Interviewer: The target is flavin reductase from Micromonosporaceae: MPRYRPHVAARPSWRCRVCGAAWPCSPARLSLLGEYREDRIGLLVYLAALLDEAAGDLPGQDLLTERFLTWASAR

The starting minibinder is: SAAMRKVLRDMRDYLRRVSDPAEIEREIESKTRYYRRRVEAHERAGRTNREARDDAEAYSFNAKLLVVAREGGPGAVLKVIENIILVV

Predicted structure:
């Protein structure tokens, strides 16, 4: 019996299938940071590829870089 | 890092000169093999210095970029690089 559901985006809305928030939602961000804790450039490549797909689904949105990438960069 | 920023700039500059999808994929494959061999050599020698860390990062970058190239083509590769440059 599954104890959790992964927080993944629904397309074309890019809302989380579990919590309904704009993906990447807080749980998804924490999961990704944990999964990629020793591979930050790999996380950025993955998220940048998703950003490109999301830009096609969500035309006219100018804050996608902040939504997808900025929180994942080293600060 | 300064090393990763150079890797990103070099690939961006390359993609401005080369548009053939097959050639681009082969170049990324070549870079991936190059950095894989360096990472393996560092592991064999027990090195954990800055060079070893930079080479591991370059390997991860190229290996993942190869997936982007195969699935999204050269346009997707350039967009990925341009977006990452904005935040590193």
């Amino acid at each position: 019996m599954p104890r959790y559901r992964p927080h993944v985006a629904a397309r074309p809305s890019w809302r989380c299938r579990v919590c309904g928030a704009a993906w990447p939602c807080s749980p998804a961000r924490l999961s990704l940071l944990g999964e990629y804790r020793e591979d930050r450039i790999g996380l950025l490549v993955y998220l940048a590829a998703l950003l490109d797909e999301a830009a096609g689904d969500l035309p006219g949105q100018d804050l996608l870089t902040e939504r997808f990438l900025t929180w994942a960069s080293a600060r | 890092s300064a090393a990763m920023r150079k890797v990103l700039r070099d690939m961006r500059d390359y993609l401005r000169r080369v548009s053939d999808p097959a050639e681009i994929e082969r170049e990324i494959e070549s870079k991936t093999r190059y950095y894989r061999r360096r990472v393996e050599a560092h592991e064999r020698a027990g090195r954990t210095n800055r060079e070893a860390r930079d080479d591991a990062e370059a390997y991860s970058f190229n290996a993942k970029l190869l997936v982007v190239a195969r699935e999204g083509g050269p346009g997707a590769v350039l967009k990925v690089i341009e977006n990452i440059i904005l935040v590193v």

All structures and effects on binding here are computed predictions, not measurements.

What does N83A do in the binder's fourth helix?

Designer: Asn83 rests against the target's Leu51. With alanine there, predicted affinity increases. Ala83 only grazes target Ala48, Leu51 and Leu69. Elsewhere, binder Lys64 gains contact with target Tyr36 and binder Leu65 with target Val45, while binder Lys79 loses its packing against target Asp52. A small, helix-favoring side chain probably suits this nonpolar patch better than a polar amide. N83A enters the parent sequence.

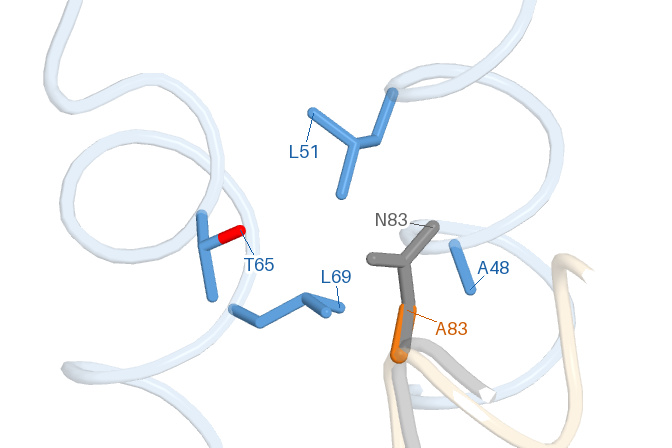
N83A, with the old side chain in gray, the new one in orange, and target Ala48, Leu51, Thr65 and Leu69 in blue. Each close-up shows one of several predicted models, with close polar atoms joined by dashes; some don't hold up in repeat predictions, and the text doesn't count them.

Interviewer: What about P74A, in the same helix?

Designer: Pro74 has no lasting contact with the target. Predicted affinity is about the same, so proline stays. Alanine makes no steady contact either, and binder Leu65 eases away from target Val45 at no apparent cost.

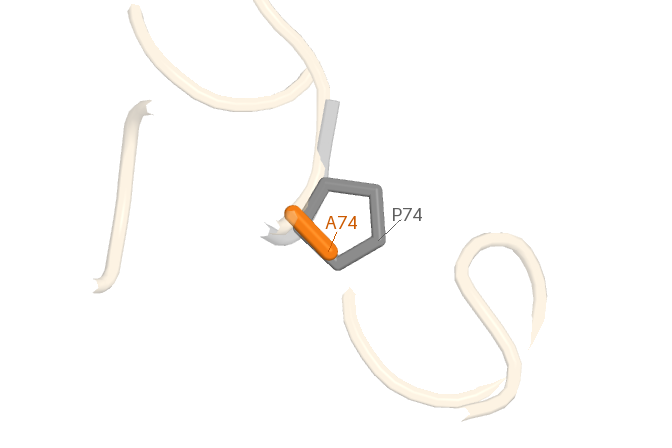
P74A, with no target residue near enough to show.

Interviewer: And L65R, in the third helix?

Designer: Leu65 lies against target Val45. Predicted affinity falls sharply, and the edit is dropped. The variant has no reliable placement on the target, so its contacts cannot be read. A charged group may be hard to accommodate beside a hydrophobic valine.

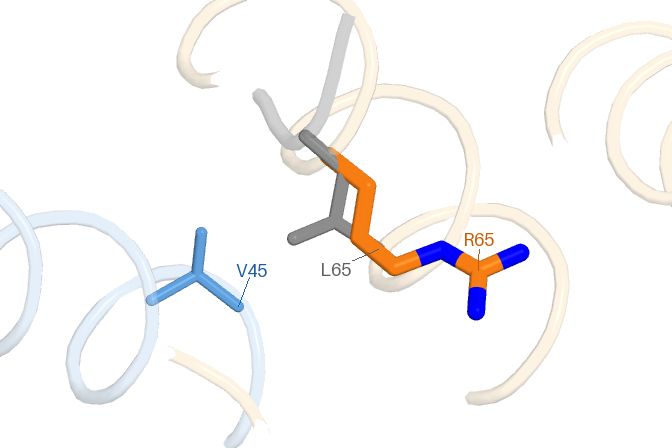
L65R beside target Val45.

Interviewer: How does E57W fare, also in the third helix?

Designer: Glu57 packs against target Ile41, close to the like charge of target Asp39. The edit brings a large decrease in predicted affinity, so glutamate remains. Tryptophan still reaches Ile41, but binder Ser60 loses its hydrogen bond to Asp39. The bulky ring may disturb that pairing, outweighing any relief from charge repulsion.

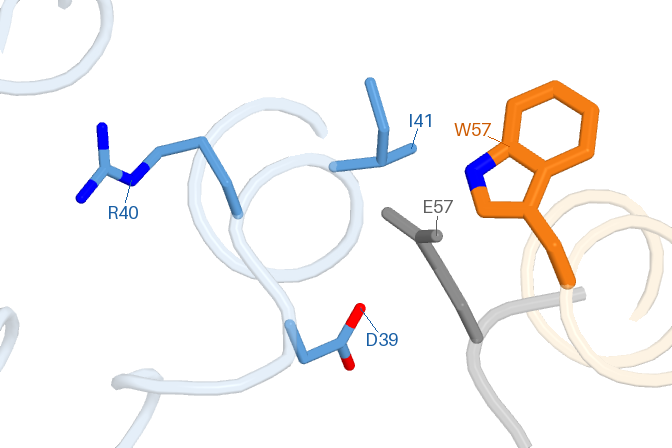
E57W with target Asp39, Arg40 and Ile41.

Interviewer: What happens with K64N, further along that helix?

Designer: In the parent sequence, Lys64 stretches across target Tyr36, Gly42, Val45 and Tyr46. Predicted affinity rises, and K64N is carried forward. Asn64 packs only against Val45. Binder Lys79 regains its packing on target Asp52, while binder Leu65 loosens from Val45. A shorter, neutral side chain may fit this largely uncharged patch more comfortably, even though it touches less of it.

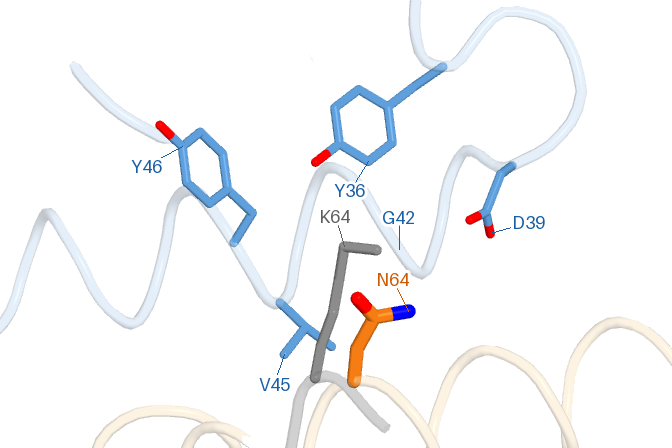
K64N among target Tyr36, Asp39, Gly42, Val45 and Tyr46.

Interviewer: What does R5D do in the first helix?

Designer: Arg5 makes no persistent contact with the target. Predicted affinity falls steeply with aspartate, and arginine is retained. No dependable bound arrangement emerges, and the contacts don't explain the loss. Reversing the charge might upset the binder's own fold or its longer-range electrostatics.

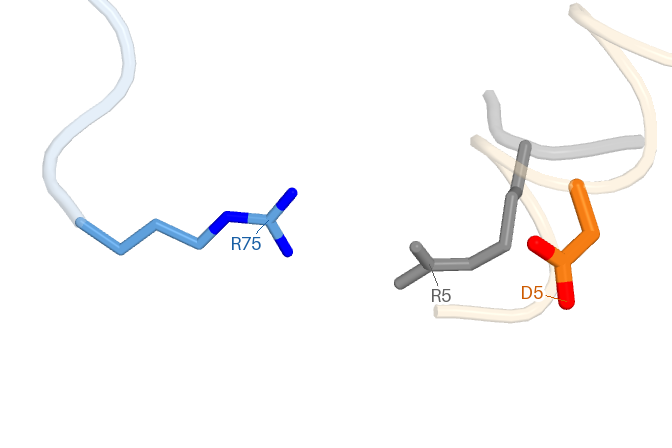
R5D laid onto the parent sequence's pose, with target Arg75.

Interviewer: And L65V, back in the third helix?

Designer: Leu65 now only brushes target Val45. Predicted affinity holds steady, leaving the parent sequence as it is. Valine packs against Val45, which suggests that a smaller hydrophobic residue is acceptable here but adds little.

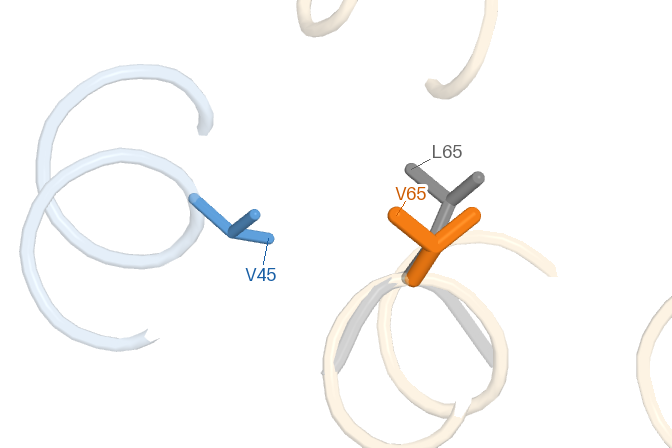
L65V next to target Val45.

Interviewer: What comes of K79R, in the fourth helix?

Designer: Lys79 packs against target Asp52 and forms a salt bridge with it. Arginine increases predicted affinity, so K79R joins the parent sequence. Both interactions persist, while binder Val80 loses its packing against target Val45. The contacts alone don't account for the gain, though arginine's broad guanidinium group may pair with the carboxylate in a better geometry.

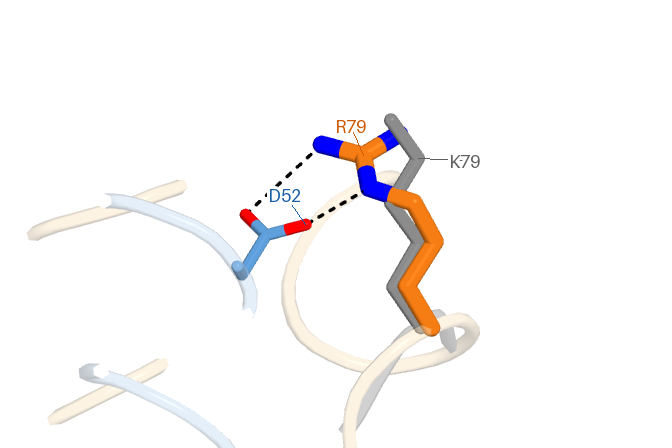
K79R with target Asp52.

Interviewer: How does L65V behave with Arg79 in the binder?

Designer: Leu65 still just skims target Val45. Again there is no appreciable change in predicted affinity, and leucine stays. Valine settles against Val45 as before, so closer contact here seems to bring no benefit in either background.

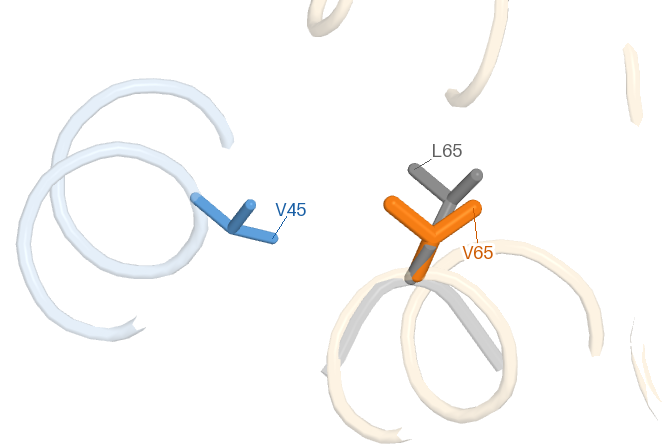
L65V in the Arg79 binder, beside target Val45.

Interviewer: What about N64H next door?

Designer: Asn64 sits against target Val45. Histidine leaves predicted affinity about level and is not adopted. It touches target Gly42 as well as Val45. Like asparagine, it is polar, shorter than lysine and usually neutral, which may be why either serves.

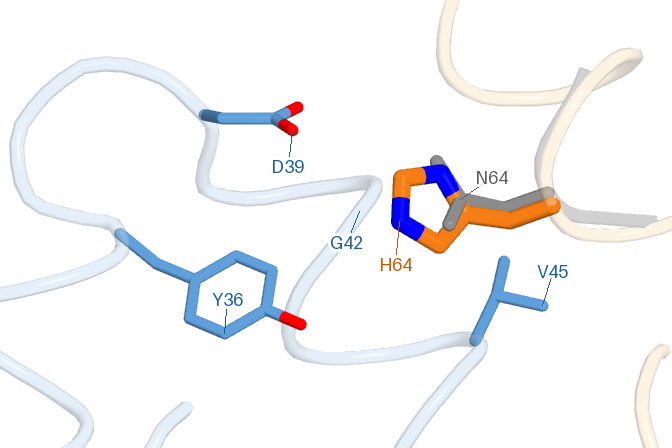
N64H with target Tyr36, Asp39, Gly42 and Val45.

Interviewer: And F61Y, about a helical turn earlier?

Designer: Phe61 covers target Ile41 and Val45. Predicted affinity decreases greatly, so phenylalanine is kept. Tyrosine touches the same residues, and binder Ser60 gains contact with Ile41, but binder Met4 loses Ile41 and binder Ile84 loses target Leu44. The added hydroxyl may be costly to bury and may push the surrounding hydrophobic packing out of place.

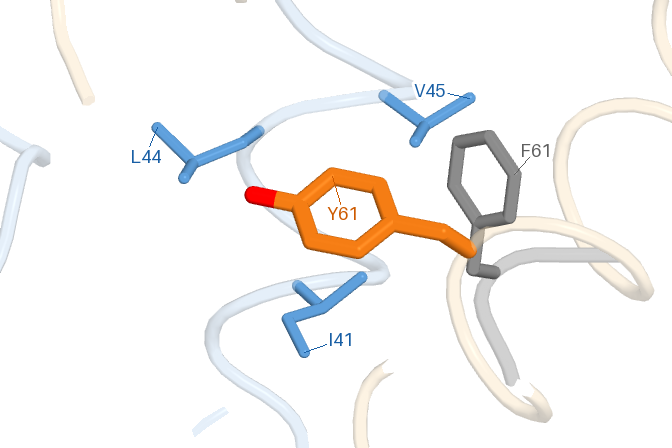
F61Y with target Ile41, Leu44 and Val45.

Interviewer: What does V88R do at the binder's C-terminus?

Designer: Val88 lies beyond the helix, in light contact with target Leu44. Predicted affinity is essentially unchanged, and valine remains. Arginine grazes target Ile41 and Leu44, and binder Val80 recovers its packing against target Val45. The chain end probably has enough freedom to keep the charge in water.

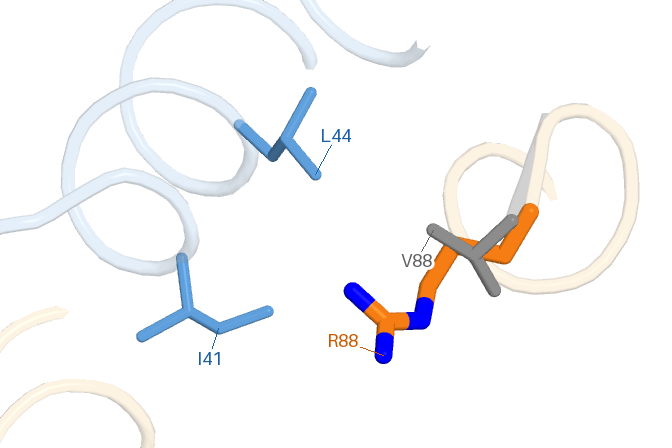
V88R near target Ile41 and Leu44.

Interviewer: How about N64V, in the third helix?

Designer: Asn64 contacts target Val45. With valine, predicted affinity falls a long way, so the parent sequence keeps asparagine. The variant cannot be placed on the target with confidence. Valine branches close to the backbone, unlike lysine, asparagine or histidine, and lacks their polar groups. Either difference could matter here.

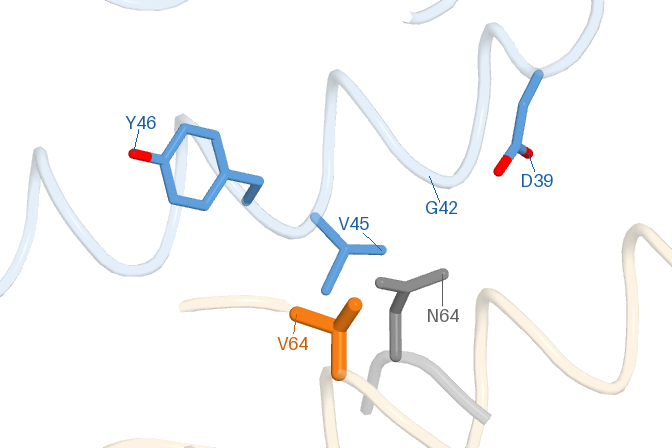
N64V with target Asp39, Gly42, Val45 and Tyr46.

Interviewer: And R9L, in the first helix?

Designer: Arg9 has no stable partner on the target. Predicted affinity stays much the same, and the edit is left out. Leucine finds no partner either, consistent with a position outside the interface.

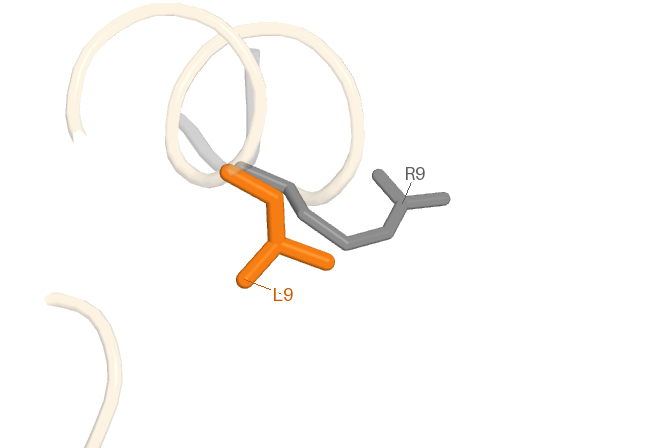
R9L, with no target residue close enough to draw.

Interviewer: What happens with F61M, in the third helix?

Designer: The Phe61 ring spans target Ile41 and Val45. Predicted affinity decreases, though less than with tyrosine, and phenylalanine stays. Methionine packs against Ile41 alone. Binder Met4 loses Ile41, while binder Ser60 gains contact there but gives up its hydrogen bond to target Asp39. The ring's shape seems to matter along with its hydrophobicity.

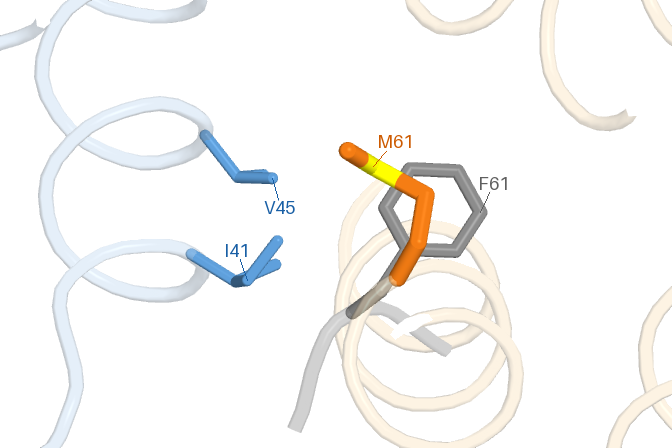
F61M beside target Ile41 and Val45.

Interviewer: What about L65P, in that same helix?

Designer: Leu65 makes only glancing contact with target Val45. A large fall in predicted affinity rules the edit out, and no trustworthy bound pose is found. Proline lacks the backbone amide hydrogen that a helix needs, so it probably distorts the segment carrying binder Phe61 and Asn64.

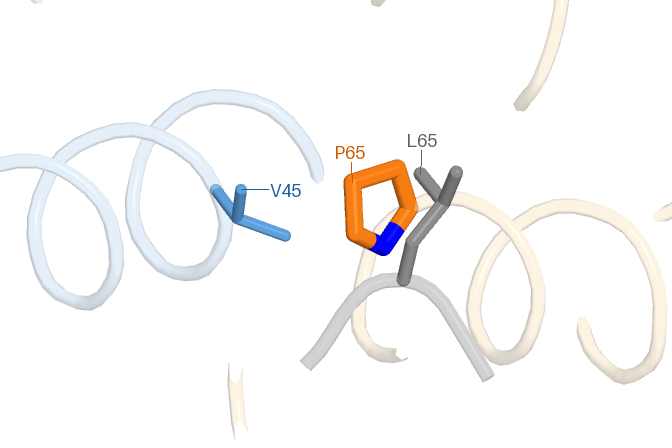
L65P laid onto the parent sequence's pose, with target Val45.

Interviewer: And R50D, earlier in the third helix?

Designer: Arg50 does not steadily engage the target. Predicted affinity hardly moves, so the parent sequence stands. Aspartate makes no lasting contact either, and this position appears to tolerate either charge.

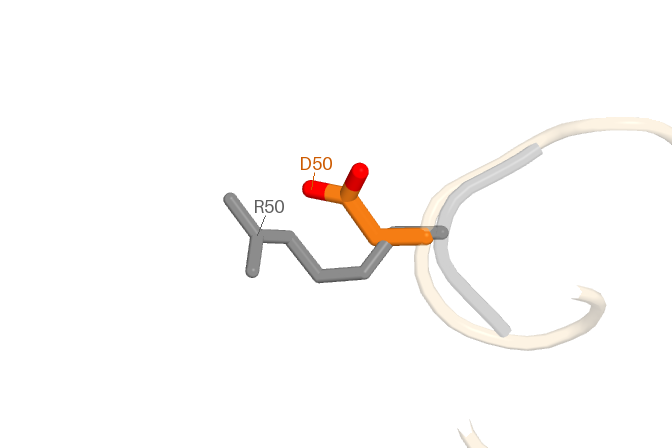
R50D, with no target residue within drawing range.

Interviewer: What does M4F do in the first helix?

Designer: Met4 leans on target Ile41. The variant has about the same predicted affinity and is not carried forward. Phenylalanine keeps that contact. Binder Ser60 gains packing on Ile41 and a hydrogen bond to the backbone of target Gly42, but binder Phe61 loses Ile41. These changes may cancel out.

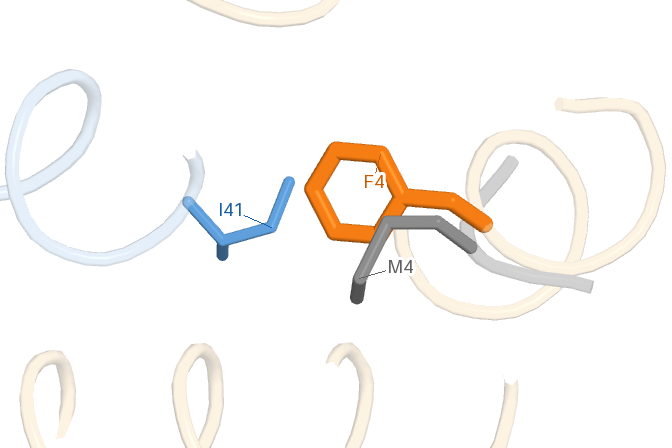
M4F beside target Ile41.

Interviewer: Which design ranks best overall?

Designer: The one carrying K64N/K79R/N83A. Its predicted affinity is far higher than the starting design's, and its interface is modelled with confidence. Its sequence is: SAAMRKVLRDMRDYLRRVSDPAEIEREIESKTRYYRRRVEAHERAGRTNREARDDAEAYSFNANLLVVAREGGPGAVLRVIEAIILVV

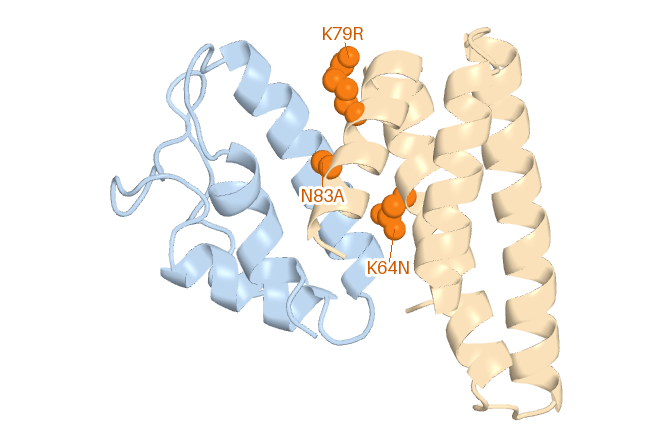
The whole final complex, with the target in pale blue, the binder in pale orange, and the side chains changed by K64N/K79R/N83A as orange spheres.

Interviewer: So what does this target want from a binder?

Designer: The predictions favor a hydrophobic center with polar partners on either side. Binder Phe61 covers target Ile41 and Val45, and outperforms both tyrosine and methionine. Binder Met4 also meets Ile41, where phenylalanine does about as well. On the fourth helix, Val80 meets target Ala48 and Ala49, Ile84 meets target Leu44, Val45 and Ala48, and Val87 meets target Leu69 and Ser73, with a backbone hydrogen bond to the serine. Those fourth-helix roles rest on modelled contacts alone.

On one side, the predictions prefer arginine to lysine at binder position 79, opposite target Asp52. On the other, they favor keeping binder Glu57 against target Ile41, with binder Ser60 hydrogen-bonded to target Asp39. Elsewhere in the binder, they favor a small alanine at 83, a polar asparagine or histidine at 64, and a hydrophobic leucine or valine at 65.

They argue against tryptophan at binder position 57, valine at 64, and arginine or proline at 65. They also disfavor aspartate at 5, even though binder Arg5 has no steady contact with the target.